Researcher: The target is the hydrogenase maturation factor HypA from Frankiaceae: MHEMGVTTEIVERVSDRLASAAPPGAKVAAVRLEIGRLSGYTAESVRGCFELAAAGTPLEGARLDVTEPAGHGTCRTCGHAVDVADPLATCPSCGGTDLMVQDGQQLRVLGVELAPDAPAANRAGSG

The starting binder is a nanobody, numbered sequentially along its chain: QVQLVESGGGLVQAGGSLKVSCAASGRTDDIFTMAWFRQAPGKEREFVSGIRRIIPPFYADSVKGRFTISRDNTKNTVSLQMDSLKPEDTAVYYCAASEALYGGTMHPSSVDYWGQGTQVTVSS

Predicted structure:
Amino acid sequence: MHEMGVTTEIVERVSDRLASAAPPGAKVAAVRLEIGRLSGYTAESVRGCFELAAAGTPLEGARLDVTEPAGHGTCRTCGHAVDVADPLATCPSCGGTDLMVQDGQQLRVLGVELAPDAPAANRAGSG
Amino acid sequence: QVQLVESGGGLVQAGGSLKVSCAASGRTDDIFTMAWFRQAPGKEREFVSGIRRIIPPFYADSVKGRFTISRDNTKNTVSLQMDSLKPEDTAVYYCAASEALYGGTMHPSSVDYWGQGTQVTVSS
Repeated sequence: MHEMGVTTEIVERVSDRLASAAPPGAKVAAVRLEIGRLSGYTAESVRGCFELAAAGTPLEGARLDVTEPAGHGTCRTCGHAVDVADPLATCPSCGGTDLMVQDGQQLRVLGVELAPDAPAANRAGSG
Repeated sequence: QVQLVESGGGLVQAGGSLKVSCAASGRTDDIFTMAWFRQAPGKEREFVSGIRRIIPPFYADSVKGRFTISRDNTKNTVSLQMDSLKPEDTAVYYCAASEALYGGTMHPSSVDYWGQGTQVTVSS
């Protein structure tokens, strides 16, 4: 899988939302990104691609603030709940490898911080 | 609010092929990932295949090499071509959509929107 492809999709999505929700010419100071530990991507790998993907967009020069939560799972052998931090994790209770993963595979944009000159957004139809 | 409508299910003999499709409507701009799940009688709903805009599609191990997911961005349609079908592929197939990007399998709890399902039956 390609970190550049994933990163490009994130940049395009944030850029599209800015075009519809922010003043023209608004710039991004930071993007907050959740990268689940089971996604196959890391903060380090995505940051490398982000600089390239953001060039020439409103996100150029923006900070990428990443959290990397472990997934949650259940051991199919013994039934105990397991925090799953990588794909090779084993059950700490029984040593089993058959884990049912329930989350941790996501990449999610948690928020976007606009540069200091951006006016506060006030969207029509609040309610 | 996103609505997903599946079509294309049916009865087919083992070794045959079938294509199911999913049309998405409503506020689809927030959807990062579309996927197919399936549920056989008495079994849990399981992930089959997922697709995103840019990066390559991904598949459950049980269907790799036999199933191909594709999308038509102009029609907001995702399709699953199922070849070399086996009786164990018999299930209700559900279209699914998420606002998160996924690089591997998905759990049903990660799904934001579900379709109604379409039955696929593979006879021996």

How does it sit?

Modeller: All structures and binding effects here are computed from modelled interfaces, not measured. The binder's CDR1 meets target R13 and R17, while CDR2 lies along the same helical stretch at G5, V6, T8 and E9. CDR3 reaches target V6, the strand residue L107, and a loop carrying Q102, Q105 and Q106.

Researcher: In CDR1, the backbone of I31 hydrogen-bonds to target R13. Would I31Q be expected to hurt how the binder sticks?

Modeller: Yes, it's predicted to hurt badly, and the mutant has no reliable placement on the target. Glutamine could make the same backbone bond, so isoleucine's nonpolar side chain may be holding the loop in shape.

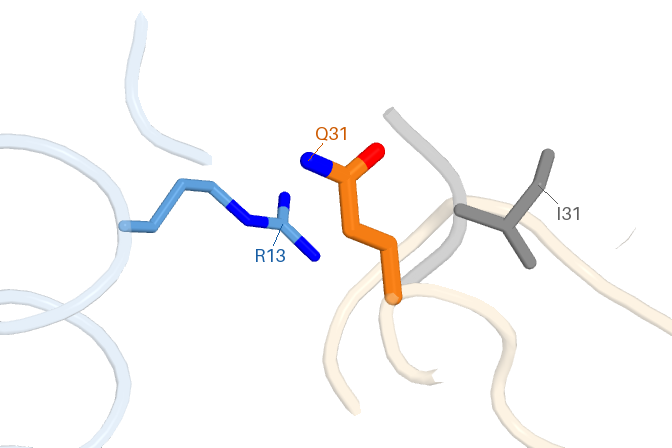
I31Q beside target R13, with the old side chain gray, the new one orange and target residues blue. Here and below, any dashes link polar atoms that lie close in one sampled model; the text goes by what most predictions agree on, which may be fewer bonds.

Researcher: Its neighbour F32 rests against target R13. Does F32I weaken predicted binding?

Modeller: No, it looks unaffected. Isoleucine also leans on R13, suggesting that an aromatic ring is optional. Binder I31 loses its bond to R13, while I55 gains a backbone bond to target E9. The starting design remains the incumbent.

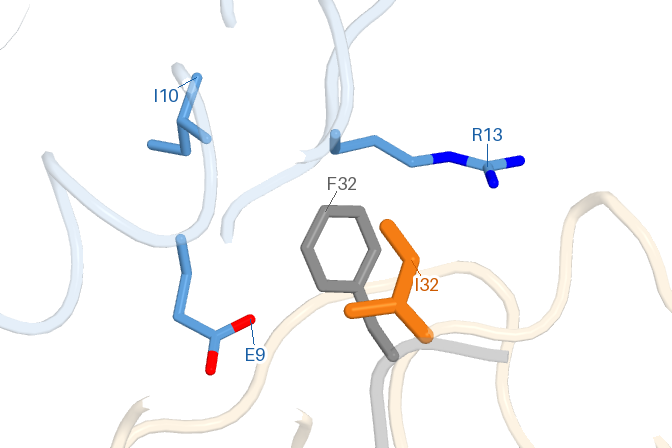
F32I with target E9, I10 and R13.

Researcher: I54, in CDR2, touches target T8 and E9 and bonds to E9 through its backbone. Is binding lost with I54L?

Modeller: No, it's predicted to be preserved. Leucine keeps those contacts, as suits a nonpolar residue of the same size. With no clear gain, I54 stays.

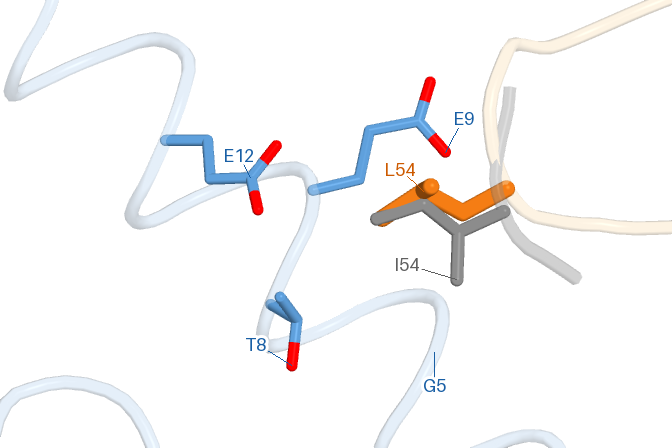
I54L with target G5, T8, E9 and E12.

Researcher: S110, in CDR3, only grazes target Q102. Does S110D make a better, worse or equivalent binder?

Modeller: A better one, by prediction, and it becomes the incumbent. Aspartate brushes target Q102 and D103. Elsewhere, binder F32 gains contact with target V109, and D29 loses its backbone bond to R13. The local contacts don't explain the gain, particularly with one acid approaching another.

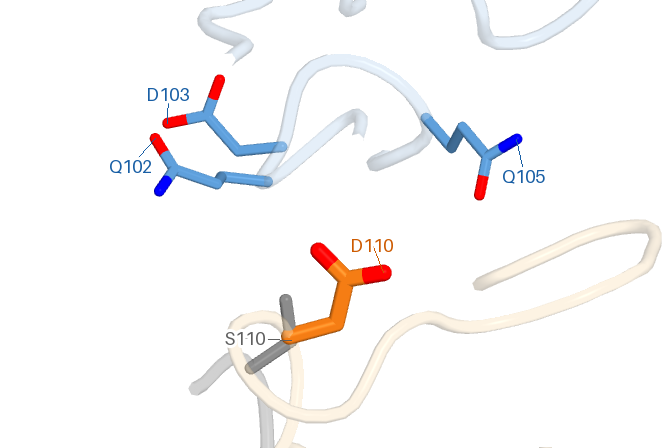
S110D with target Q102, D103 and Q105.

Researcher: M106, also in CDR3, has no lasting contact with the target. What happens with M106I?

Modeller: Predicted binding deteriorates sharply. Isoleucine makes no steady contact either, and binder F32 loses touch with target V109. Methionine may support the loop's conformation in a way that a branched side chain cannot.

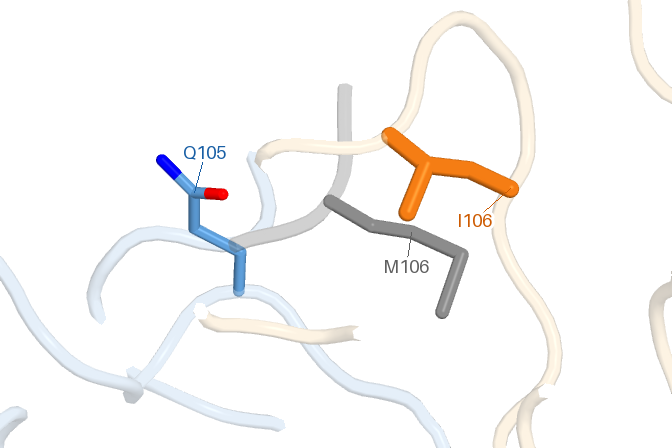
M106I near target Q105.

Researcher: The incumbent's D110 lightly touches target Q102 and D103. Does D110F weaken or strengthen the modelled grip?

Modeller: It weakens it greatly, leaving no dependable bound arrangement. Serine and aspartate are both small and polar, so a large hydrophobic ring probably fits poorly beside this polar target loop.

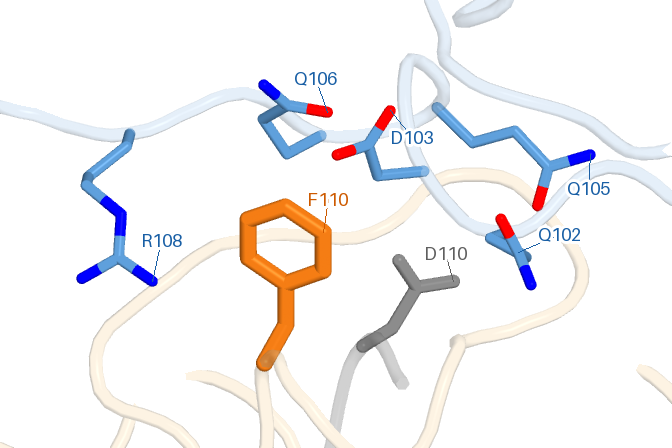
D110F with target Q102, D103, Q105, Q106 and R108.

Researcher: Back at M106, which stays clear of the target, would M106H hurt?

Modeller: Yes, severely in the prediction, and the complex can't be placed with confidence. Neither a branched side chain nor a polar ring substitutes for methionine, which suggests that its flexible, nonpolar chain has a structural role within the binder.

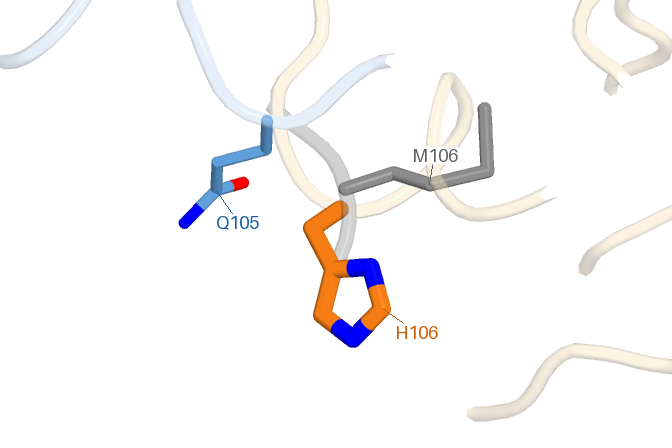
M106H near target Q105, with the mutant laid onto the earlier design's pose.

Researcher: S109, in CDR3, hydrogen-bonds to the backbone of target Q102. Does S109G weaken binding?

Modeller: No, it's predicted to strengthen it. Glycine bonds to Q102 backbone to backbone, binder H107 settles against target Q105, and D110 makes fuller contact with D103. Removing the side chain probably lets the loops approach more closely. The incumbent now carries S110D and S109G.

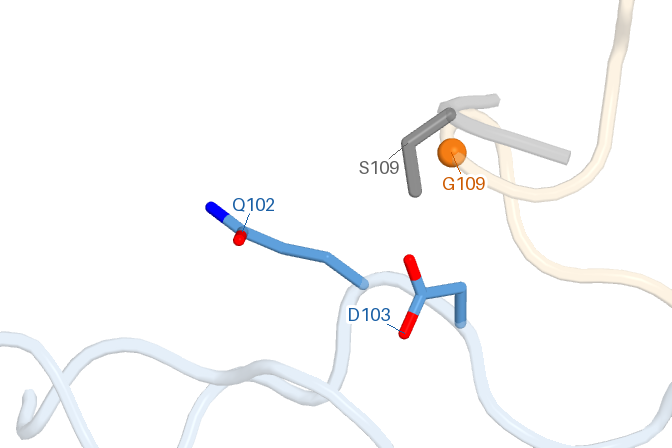
S109G with target Q102 and D103.

Researcher: L101, in CDR3, nestles against target V6, E9 and I10, and its backbone pairs with that of L107. Is binding lost with L101Q?

Modeller: Yes, predicted binding declines steeply, and no trustworthy pose emerges. Leucine seems to cover a largely hydrophobic patch between helix and strand, where a polar amide would shed water for little return.

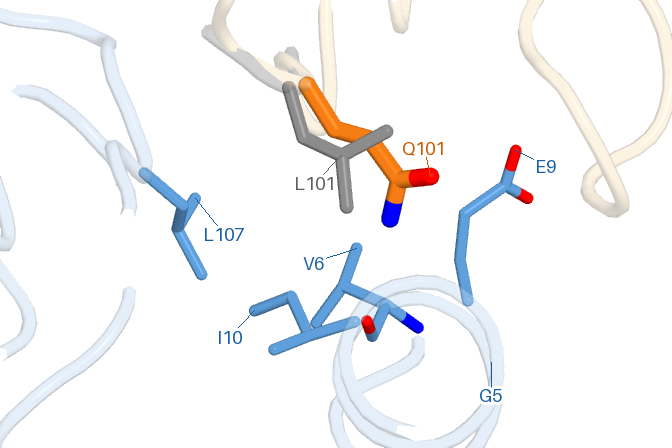
L101Q with target G5, V6, E9, I10 and L107, the mutant laid onto the earlier design's pose.

Researcher: F58, in CDR2, makes no persistent target contact. How does F58N rate: better, worse or equivalent?

Modeller: It's a better binder in the prediction, so F58N joins the incumbent. Asparagine doesn't engage the target either, and the contacts offer no explanation. An indirect effect on CDR2 is possible.

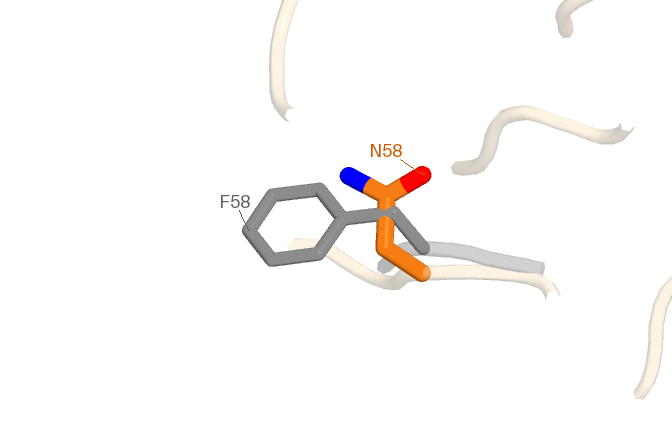
F58N, with no target residue close enough to be drawn.

Researcher: I55, in CDR2, lies on target G5 and V6, with a backbone bond to E9. What happens when the binder carries I55P?

Modeller: Binding is expected to deteriorate. Proline makes no steady contact, and it lacks the backbone NH that could donate a bond to E9. Binder I54 leaves target T8, and R53 loses a salt bridge with D16. Binder R52 gains a bridge to E9, but that apparently doesn't compensate.

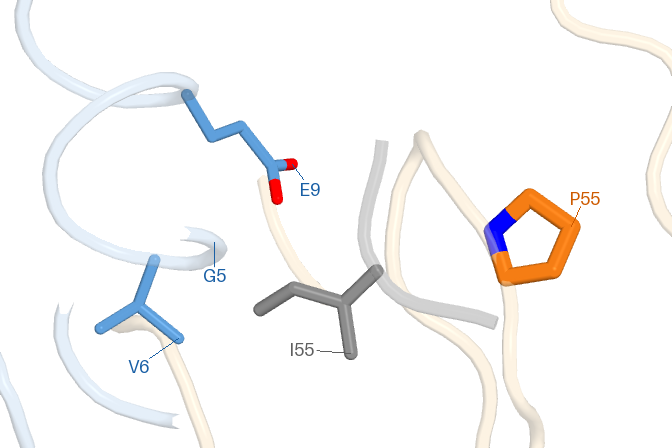
I55P with target G5, V6 and E9.

Researcher: At that same position over target G5 and V6, does I55V weaken or strengthen the grip?

Modeller: Neither, the predicted grip is essentially unchanged. Valine keeps both the packing and the backbone bond to E9, so a slightly smaller branched, nonpolar residue appears sufficient. The incumbent keeps I55.

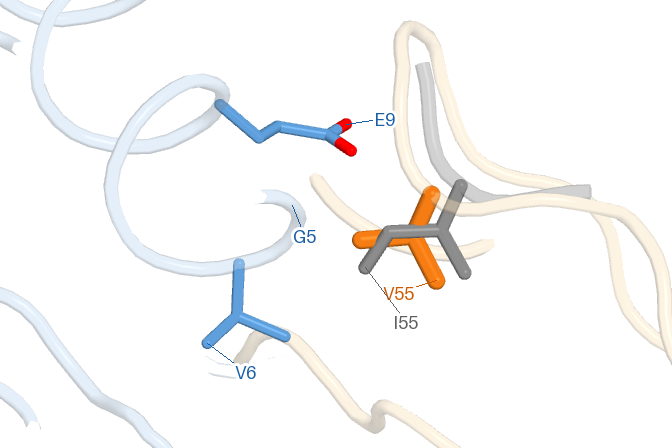
I55V with target G5, V6 and E9.

Researcher: I54 now contacts target T8, E9 and E12, still with its backbone bond to E9. Would I54Y hurt?

Modeller: Yes, it's predicted to hurt a great deal. Tyrosine retains those contacts, reaches target G5 and hydrogen-bonds to E12. However, binder I55 loses its bond to E9, and R53 its bridge to D16. Since leucine is tolerated, the bulkier ring probably displaces its neighbours, costing more than it adds.

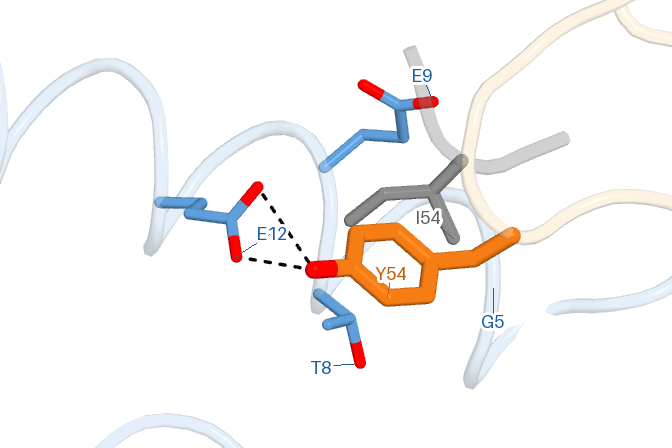
I54Y with target G5, T8, E9 and E12.

Researcher: L101 sits against target V6, E9 and I10. Does L101R weaken binding?

Modeller: Yes, drastically by prediction, and the binding geometry becomes uncertain. Although target E9 offers an opposite charge, arginine fares poorly, as glutamine does. Both results suggest that this patch needs a nonpolar partner.

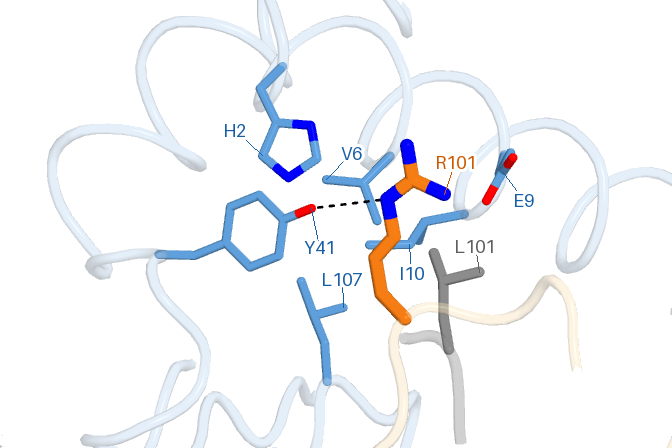
L101R with target H2, V6, E9, I10, Y41 and L107.

Researcher: D30, in CDR1, forms a salt bridge with target R17. Is binding lost with D30P?

Modeller: Yes, modelled binding declines. Proline's backbone bonds to target R13, while binder I31 loses its own bond there. Binder D29 takes over the bridge to R17, and R27 comes near the like-charged R13. Removing an acid and stiffening the loop probably suits this basic surface less well.

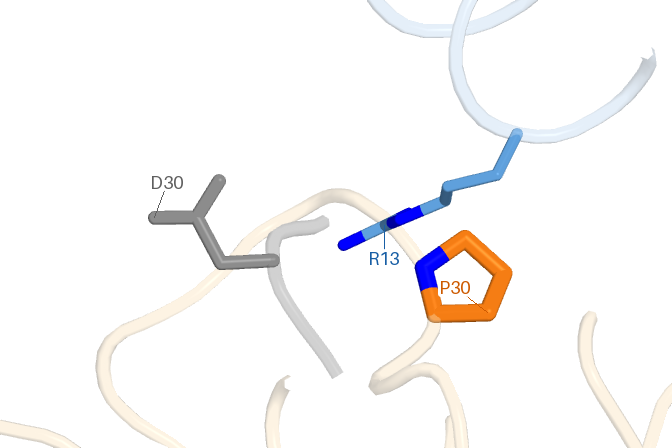
D30P near target R13, with the old binder laid onto the new pose.

Researcher: Returning to I55, against target G5 and V6, is I55N better, worse or equivalent?

Modeller: It's predicted to be a far worse binder. Asparagine hydrogen-bonds to target E9 but gives up the packing on G5 and V6. Binder I54 loses both T8 and its bond to E9, and R53 loses D16. With valine tolerated and proline unfavorable, the position seems to need nonpolar packing together with a free backbone NH.

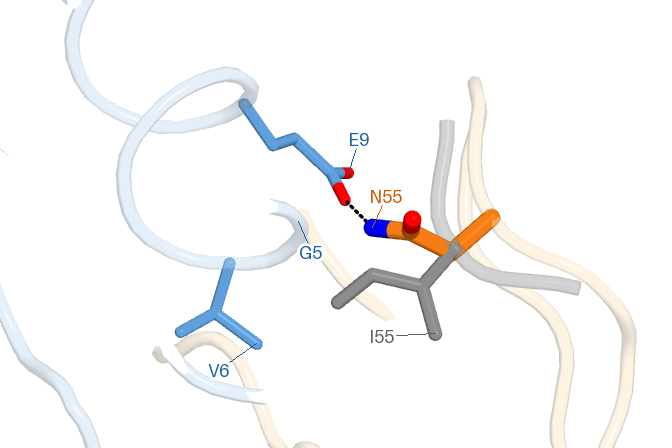
I55N with target G5, V6 and E9.

Researcher: D29, in CDR1, only skims target R13 and R17. What does D29M do to binding?

Modeller: It deteriorates greatly in the prediction. Methionine finds no stable contact, binder D30 loses its bridge to R17, and F32 leaves R13. Binder E99 and L101 meet R13 instead, and framework E44 touches target M100, suggesting a shifted pose. Aspartate may help orient CDR1 toward the arginines.

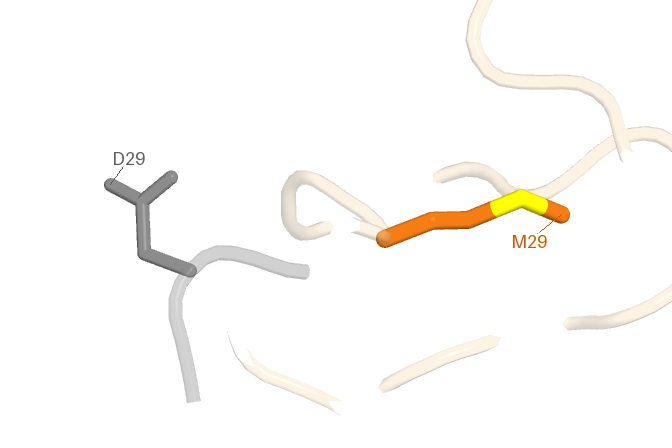
D29M, with the old binder laid onto the new pose and no target residue close enough to be drawn.

Researcher: R53, in CDR2, bonds to target E9 through its backbone, bridges to D16 and lies against the like-charged R13. Does R53Y weaken or strengthen the grip?

Modeller: Neither, it's computed to be about the same. Tyrosine keeps the E9 bond and the contact with R13. Losing the salt bridge may be offset by relief of the charge repulsion. R53 stays.

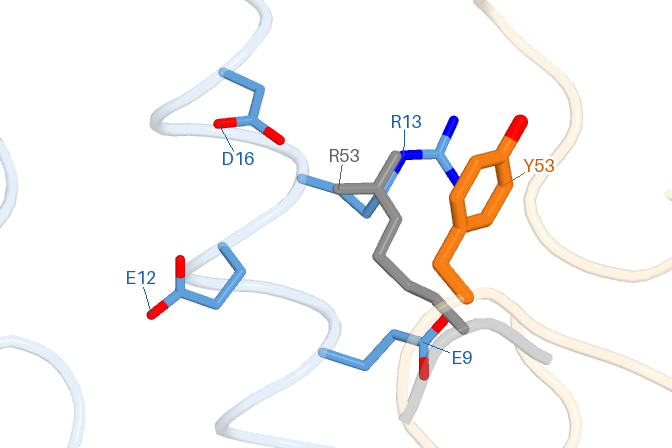
R53Y with target E9, E12, R13 and D16.

Researcher: Which design is best overall?

Modeller: The incumbent with F58N, S109G and S110D, which has a confidently modelled interface and is predicted to bind far better than the start: QVQLVESGGGLVQAGGSLKVSCAASGRTDDIFTMAWFRQAPGKEREFVSGIRRIIPPNYADSVKGRFTISRDNTKNTVSLQMDSLKPEDTAVYYCAASEALYGGTMHPGDVDYWGQGTQVTVSS

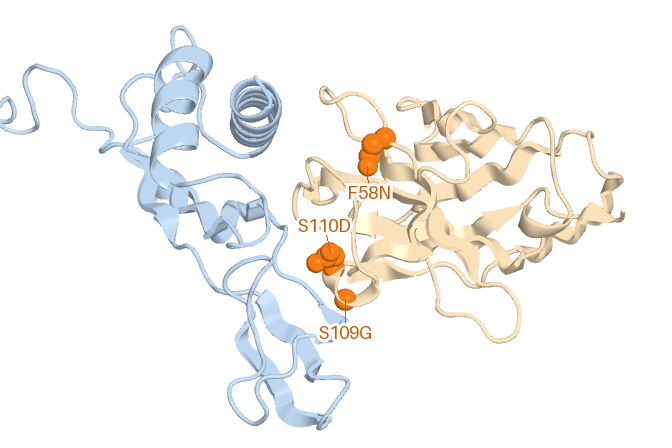
The whole final complex, with the target pale blue, the binder pale orange and the side chains that differ from the start as orange spheres.

Researcher: What does this target want from a binder?

Modeller: The predictions favor aliphatic side chains along the target's helix: leucine at binder 101 against V6 and I10, isoleucine or leucine at 54, and isoleucine or valine at 55. The backbone of binder 53 to 55 bonds to target E9, and that of L101 pairs with target L107. Facing target R13 and R17, they favor keeping the acidic D29 and D30, along with I31. There is more latitude at 32, which accepts phenylalanine or isoleucine, and at 53, which accepts arginine or tyrosine.

Beside target Q102 and D103, they favor glycine at binder 109 and aspartate at 110. Binder Y102 and H107 also meet that loop and D112 bridges to target R108, though no mutant tests these. Away from direct contact, methionine is preferred at binder 106 and asparagine at 58.

The predictions argue against polar or charged replacements at binder 101, polar ones at 31 and 55, bulky rings at 54 and 110, and proline at 30 or 55. They also discourage treating D29 or M106 as expendable just because they make little or no contact with the target.